# A nanobody against a Lactobacillales methyltransferase

The target was a SAM-dependent methyltransferase related to tRNA (uracil-5-)-methyltransferase, from Lactobacillales, possibly just one domain of it. Nothing was assayed: all structures and effects on binding were predicted by a model.

Target sequence: MDISGDEDLIDAYCGVGTIGFAFAKKVKSVRGMDIIPEAIEDAKANAKRMGLSNTHYEAGKAEEIIPKWYQEGYRADALVVDPPRTGLDEKLLKTILDYKPAKMVYVSCNVSTLARDLVELSKAYKVEYIQSVDMFPHTARTEAVVKLSKK

Starting nanobody (VHH): DVQLVESGGGLVQPGGSLRLSCAASGRTSSIKFSGWFRQAPGKAREFVVAITRGGLGVDAVSLEGRFTISRDNAKNTVYLQINSLRPEDTAVYYCASTFRSGIRISRIQEAMDYWGQGTLVTVSS

Computed backbone of the complex, before any changes:
């Protein structure tokens, strides 16, 4: 992902915050969300232990929190998603297409659902970069990473 | 250490369909991306479509989805399905592949390590 340092980044399905932490010192801000409250409490604790002052975490559904943050004036320049094997929720896909962050990174553990979601995302986005990743069958690991930019 | 052989080209009428094949041999287990390119007479070679080892396909936006890539891992073969053929699709079609694990789509031609010799597709009335 091309990062200028002035970006506001949303880390959807953030879990304990690992992906967002990798970007936190390179961007203006990071906001993360995950439906699991315990993961969000861990993300907050991890951010504090790492000395990060530009992070914000909420428990909840991404398709509800993203519109809320936009209404509050926080507009993502970049969106990172790391969805489960079922891919992006339909409501989140609609939210992404409605709000259209300029850049998107899709971290996928399932090429089949990634392909399905890319058909919908192609309505507003073009693929800039693909990382192909070999995976072992017994681990839940990333299969591909795709970088997208708004058309 | 990878050899690519295209087949399936030929003469076709506008509106028709054609399927090209690209058979790979050699170190095929190391291939991370395969793709199709084409070169029309007097034009630069251009990207058409690519597929990852895992089956994710990406096409050039300007081709309006008329080009579909697929693969058969058991045969080490990648296919290009061309539908609704137009005279401007007349070109030599090249298969290419790379061991690189990541590619930038805007530089995808430069990222390819291996190339076939090409197969001619002619679309004429």
């Amino acid at each position: 992902m091309d990062i200028s340092g002035d970006e506001d980044l949303i880390d959807a399905y953030c879990g304990v915050g690992t992906i967002g932490f990798a970007f936190a010192k390179k961007v203006k801000s990071v906001r993360g969300m995950d439906i699991i409250p315990e993961a969000i409490e861990d993300a907050k604790a991890n951010a504090k232990r790492m000395g990060l002052s530009n992070t914000h975490y909420e428990a909840g559904k991404a398709e509800e929190i993203i519109p809320k943050w936009y209404q509050e004036g926080y507009r993502a320049d970049a969106l990172v998603v790391d969805p489960p094997r079922t891919g992006l929720d339909e409501k989140l896909l609609k939210t992404i297409l409605d709000y259209k962050p300029a850049k998107m990174v899709y971290v996928s553990c399932n090429v089949s659902t990634l392909a399905r979601d890319l058909v919908e995302l192609s309505k507003a986005y073009k693929v800039e970069y693909i990382q192909s990743v070999d995976m072992f069958p017994h681990t839940a690991r990333t299969e591909a990473v795709v970088k997208l930019s708004k058309k | 250490d990878v050899q690519l052989v295209e087949s399936g080209g030929g003469l076709v009428q506008p509106g028709g369909s054609l399927r090209l094949s690209c058979a790979a041999s050699g170190r095929t287990s190391s291939i991370k991306f395969s793709g199709w390119f084409r070169q029309a007479p007097g034009k630069a070679r251009e990207f058409v479509v690519a597929i990852t080892r895992g089956g994710l396909g990406v096409d050039a936006v300007s081709l309006e989805g008329r080009f579909t890539i697929s693969r058969d891992n058991a045969k080490n073969t990648v296919y290009l399905q061309i539908n609704s053929l137009r005279p401007e699709d007349t070109a030599v079609y090249y298969c290419a592949s790379t061991f690189r694990s990541g590619i930038r789509i805007s530089r995808i031609q430069e990222a390819m390590d291996y190339w076939g010799q090409g197969t001619l597709v002619t679309v004429s009335s």

Numbering runs sequentially along each chain, without an antibody scheme. The binder's CDR3 lay along a target strand, with Ser101, Ile103 and Ile105 pairing backbone to backbone with the target's Ser132, Ile130 and Glu128. In CDR1, Phe33 rested against target Ile130 and Ser132, and Lys32 formed a salt bridge with Asp134 in a target loop. In CDR2, Leu56 met the target's helical Val111, Leu114 and Ala115, while Val58 touched its Val127 and Ile130.

Each round mutated the best design so far, the parent sequence, and was compared with it. Mutations always refer to the binder.

## CDR2 and CDR1 around the target's Ser132

Round 1 introduced T52I in CDR2, and the binder was predicted to hold the target about as before. Thr52 had only grazed target Ile130 and Ser132, whereas isoleucine reached Val111. The hydrophobic pairing brought no clear benefit and was not kept.

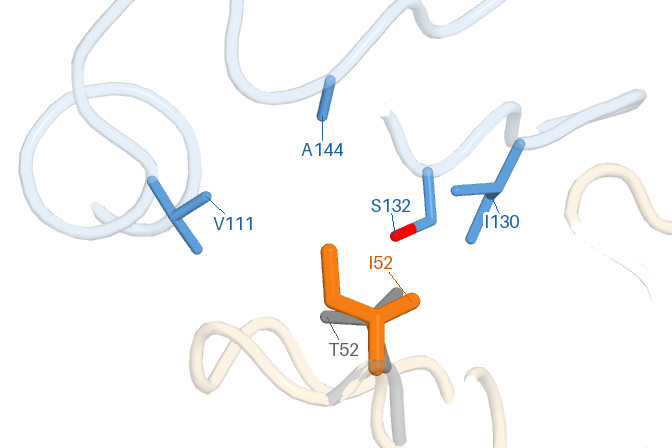
T52I near target Val111, Ile130 and Ser132, with the old side chain gray, the new one orange and target residues blue. The close-ups each come from a single predicted structure, whose polar contacts are dashed; the description keeps to bonds found in a majority of the models.

Following K32R in CDR1, in round 2, the complex showed essentially unchanged predicted binding. Arginine gave up lysine's salt bridge with target Asp134 and hydrogen-bonded to the Ser132 backbone instead, perhaps an even trade. Lys32 stayed.

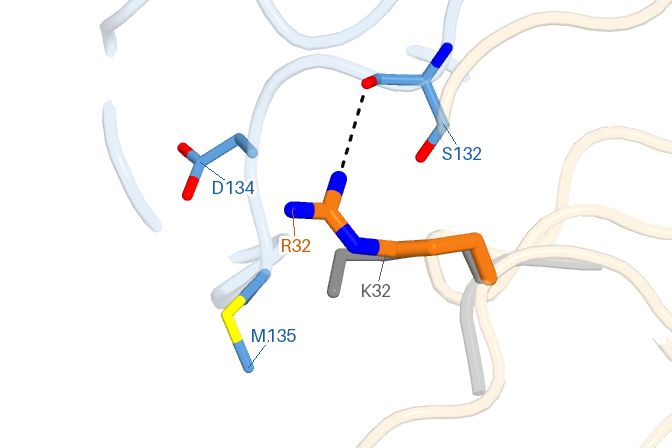
K32R beside target Ser132, Asp134 and Met135.

## CDR3 and CDR1 along the target strand

The round 3 variant, S101G with G102R in CDR3, lost predicted affinity. Gly101 kept its backbone bonds but had no hydroxyl to offer target Gln131. Arg102 lay against Tyr129 and Gln131, which glycine had only brushed. Either the missing hydroxyl or the added bulk could have been responsible, and neither mutation was kept.

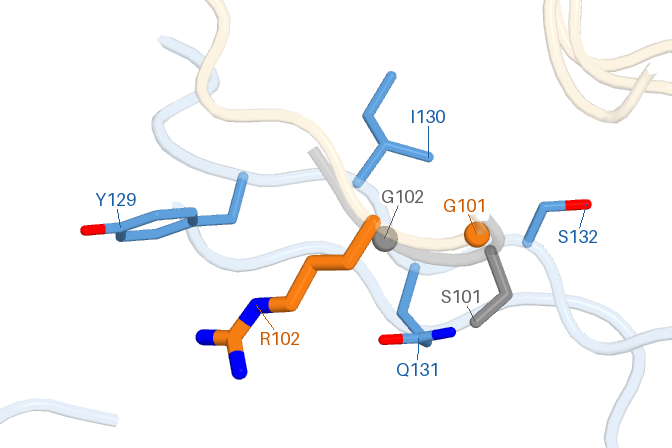
S101G and G102R along target Tyr129, Ile130, Gln131 and Ser132.

In round 4, the computed binding call for R104Y in CDR3 was a gain. Arg104 had made only glancing contact with target Glu128 and Tyr129, while tyrosine settled against Tyr129. A rigid aromatic ring probably covered that neighbor better than a flexible, charged chain. This variant became the parent sequence.

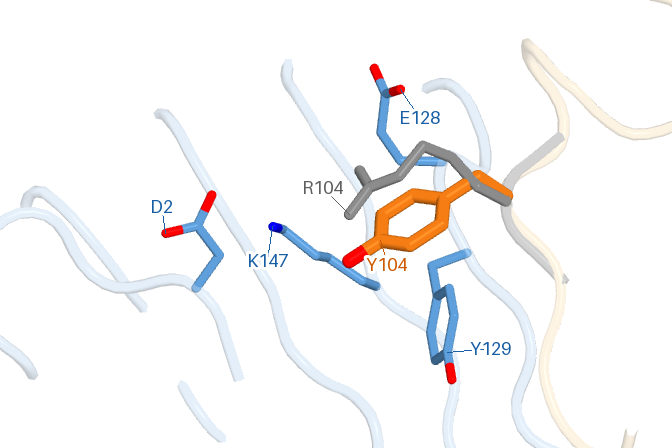
R104Y near target Glu128, Tyr129 and Lys147.

Under round 5's F33Y in CDR1 and I105L in CDR3, predicted binding was severely impaired. Tyr33 added hydrogen bonds to the backbone of target Ile130 and Ser132. Leu105 remained paired with Glu128 but lost touch with Ile130, and the binder's Lys32 left Asp134. Isoleucine's branching may fit this strand better, though the two mutations could not be separated. Both were dropped.

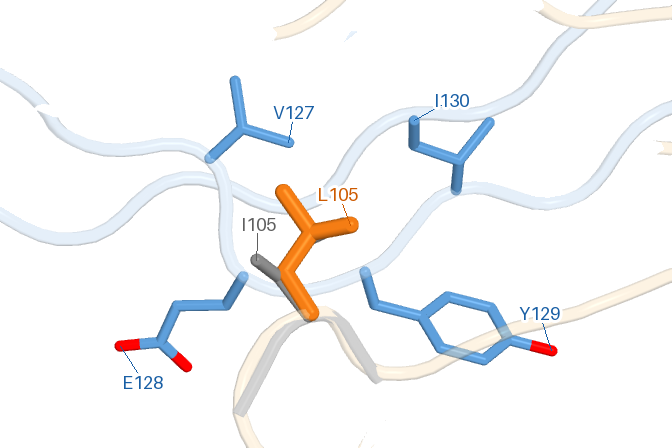
I105L beside target Val127, Glu128, Tyr129 and Ile130.

With F33M and G102L in round 6, the binder was expected to hold the target more loosely. Met33 only skimmed target Ile130, where the phenyl ring had covered both Ile130 and Ser132. Leu102 reached Tyr129 and Gln131, but the binder's Ser101 lost its backbone bond to Gln131 and Ile105 no longer nestled against Glu128. The new contact may have disturbed the loop's fit. The parent sequence stood.

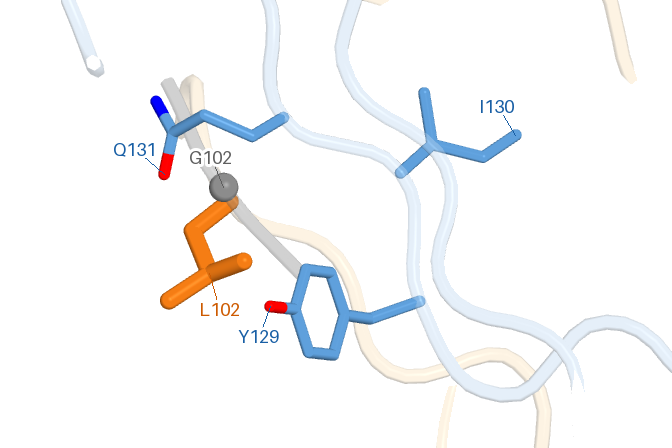
G102L next to target Tyr129, Ile130 and Gln131.

Following F33Y and S101T in round 7, the modelled complex showed impaired binding. Thr101 preserved serine's hydrogen bonds with target Gln131 and Ser132, and Tyr33 again bonded to the target backbone, so the contacts did not explain the loss. Burying a hydroxyl or accommodating an extra methyl may have carried a cost. Neither mutation was retained.

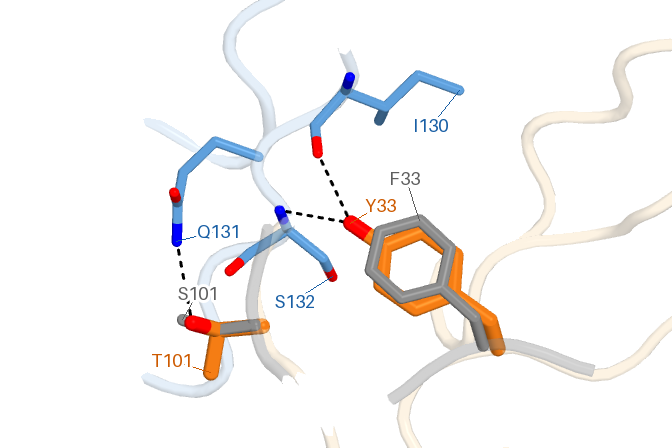
S101T and F33Y around target Ile130, Gln131 and Ser132.

Round 8's variant, G102L with Y104F, lost predicted affinity. Phe104 still leaned on target Tyr129, and Leu102 again met Tyr129 and Gln131, while the binder's Ser101 lost its hydrogen bonds to Gln131. The resemblance to round 6 cast suspicion on Leu102, without excluding a role for the missing tyrosine hydroxyl. The pair was discarded.

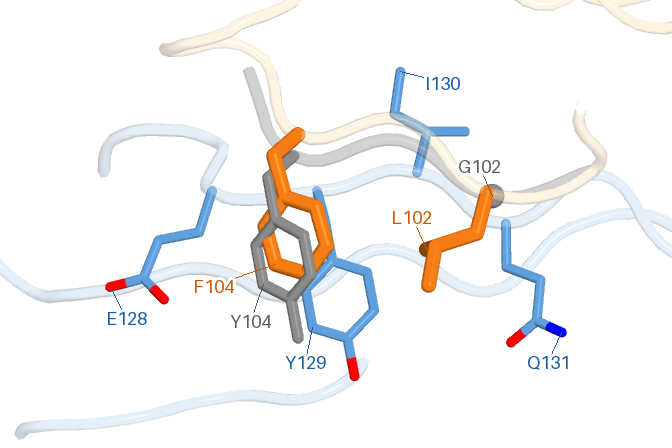
G102L and Y104F along target Glu128, Tyr129, Ile130 and Gln131.

## The helical patch and the neighboring strand

The computed call for L56F in CDR2 with G102M, in round 9, was a loss. In the parent sequence, Leu56 touched target Leu114, Ala115 and Leu118; phenylalanine added Val111 and Ile130. Met102 lay against Tyr129 and Gln131. Meanwhile, the binder's Lys32 parted from Asp134, and Ser101 lost its bonds to Gln131. Broader hydrophobic contact did not make this pair an improvement, and it was set aside.

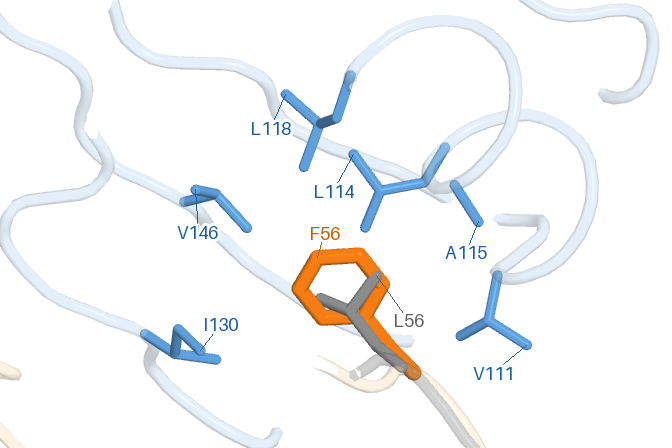
L56F among target Val111, Leu114, Ala115, Leu118 and Ile130.

Predicted binding under F99R in CDR3, in round 10, was preserved. Neither phenylalanine nor arginine made lasting contact with the target, which probably explained why so different a side chain mattered so little. The parent sequence was unchanged.

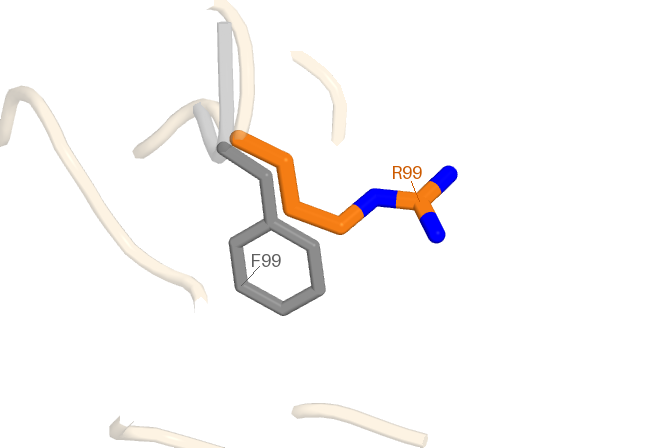
F99R, with no target residue close enough to be drawn.

With G102L and I103F in round 11, the binder was predicted to bind far more loosely. In the parent sequence, Gly102 had skirted the target strand and Ile103 had paired with the Ile130 backbone. The variant could not be placed reliably on the target, so its contacts were unknown. Adjacent bulky replacements might have disrupted the pairing. Neither was carried forward.

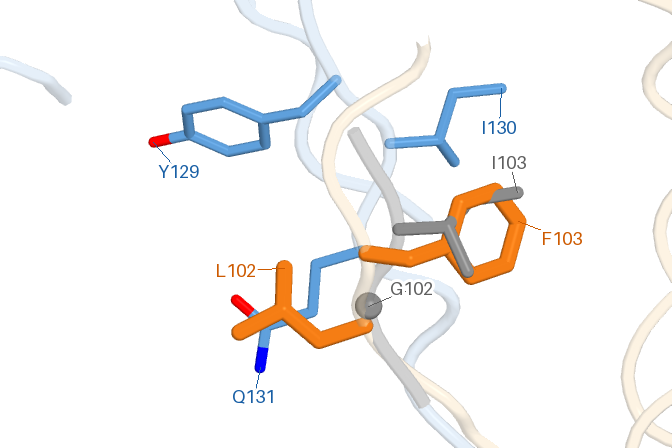
G102L and I103F with target Tyr129, Ile130 and Gln131.

Following F33L and I105F in round 12, the complex showed greatly impaired predicted binding. Leu33 lost the ring's hold on target Ile130 and Ser132. Phe105 kept the backbone bond to Glu128 and still touched Val127 and Ile130, but no longer pressed against Glu128. The binder's Lys32 also left Asp134. Both positions appeared sensitive to shape, though their shares of the loss were unresolved. The parent sequence remained.

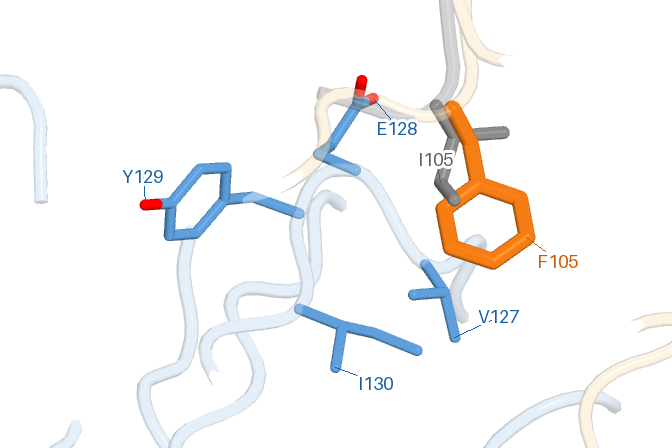
I105F beside target Val127, Glu128, Tyr129 and Ile130.

In round 13, the variant combining V58F in CDR2 with F99R gained predicted affinity. Phe58 contacted target Ile130, as valine had, and Arg99 stayed clear of the target. Since F99R alone had been neutral on this same parent sequence, Phe58 was the likely source, perhaps by covering Ile130 more fully. The binder's Ser101 lost its bonds to Gln131 here too, so these were apparently dispensable. Both mutations were adopted.

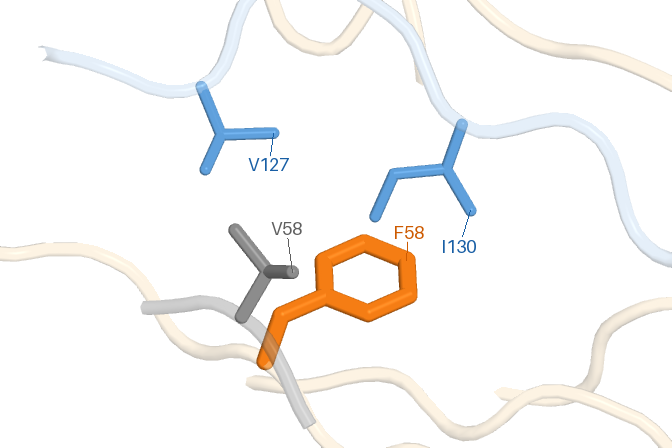
V58F near target Val127 and Ile130.

The computed call for round 14's G102P with Y104A was a large loss. Pro102 touched target Gln131, and Ala104 still met Tyr129, though with only a methyl group. The binder's Ser101 exchanged its backbone pairing with Ser132 for a side-chain bond to that backbone. Proline's rigidity may have bent the loop, and the missing ring may have added to the cost. Both were rejected.

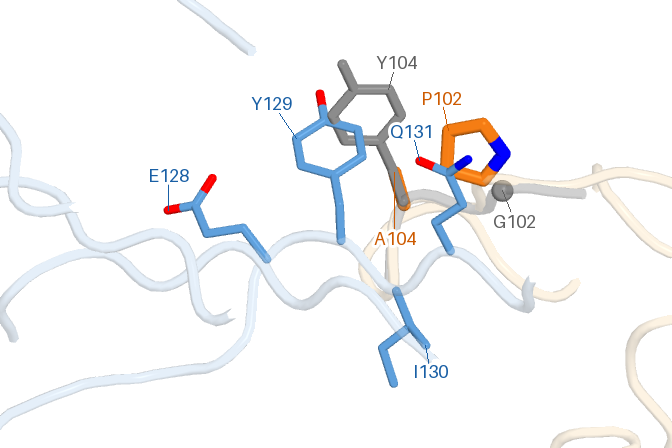
G102P and Y104A along target Glu128, Tyr129, Ile130 and Gln131.

Under T52I with G54A in CDR2, in round 15, predicted binding was improved. Ile52 rested against target Ser132, as threonine did in this parent sequence. Gly54 had scarcely reached Val111, whereas alanine's methyl contacted both Val111 and Glu143, plausibly filling a small gap. T52I had been neutral alone, which pointed to Ala54, although that test used an earlier parent sequence. Both mutations were kept.

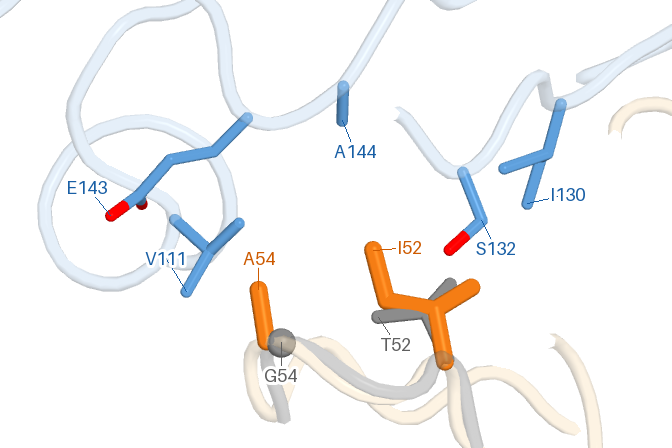
T52I and G54A near target Val111, Ile130, Ser132 and Glu143.

## What the target wanted from a binder

The best design came from round 15 and carried T52I, G54A, V58F, F99R and R104Y. Its predicted binding was far better than the starting nanobody's, and its interface was modelled with confidence. The salt bridge to target Asp134 now came from the binder's Arg53, while the Lys32 backbone bonded to Ser132.

Final sequence: DVQLVESGGGLVQPGGSLRLSCAASGRTSSIKFSGWFRQAPGKAREFVVAIIRAGLGFDAVSLEGRFTISRDNAKNTVYLQINSLRPEDTAVYYCASTRRSGIYISRIQEAMDYWGQGTLVTVSS

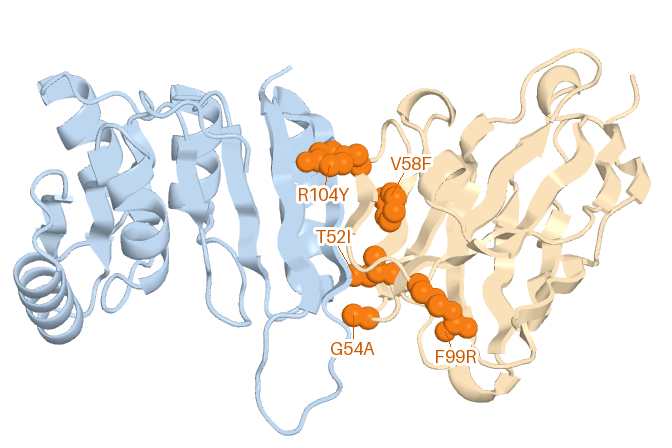
The final complex, with the target pale blue, the binder pale orange and side chains that differ from the start as orange spheres.

The predictions favored a CDR3 whose backbone paired with the target's Glu128, Ile130 and Ser132, using Ser101, Ile103 and Ile105, with glycine left at position 102. Around that pairing they favored well-fitted, largely nonpolar side chains on the binder: an aromatic Tyr104 against target Tyr129, Phe33 and Phe58 against Ile130, Leu56 on the helical patch, and a small Ala54 by Val111 and Glu143. Binder positions 32, 52 and 99 tolerated the alternatives tried.

The predictions disfavored every variant that replaced the binder's Gly102, Phe33, Ser101 or Ile105, although those mutations always came paired with another. Such replacements were best avoided, even when they offered extra contacts or hydrogen bonds.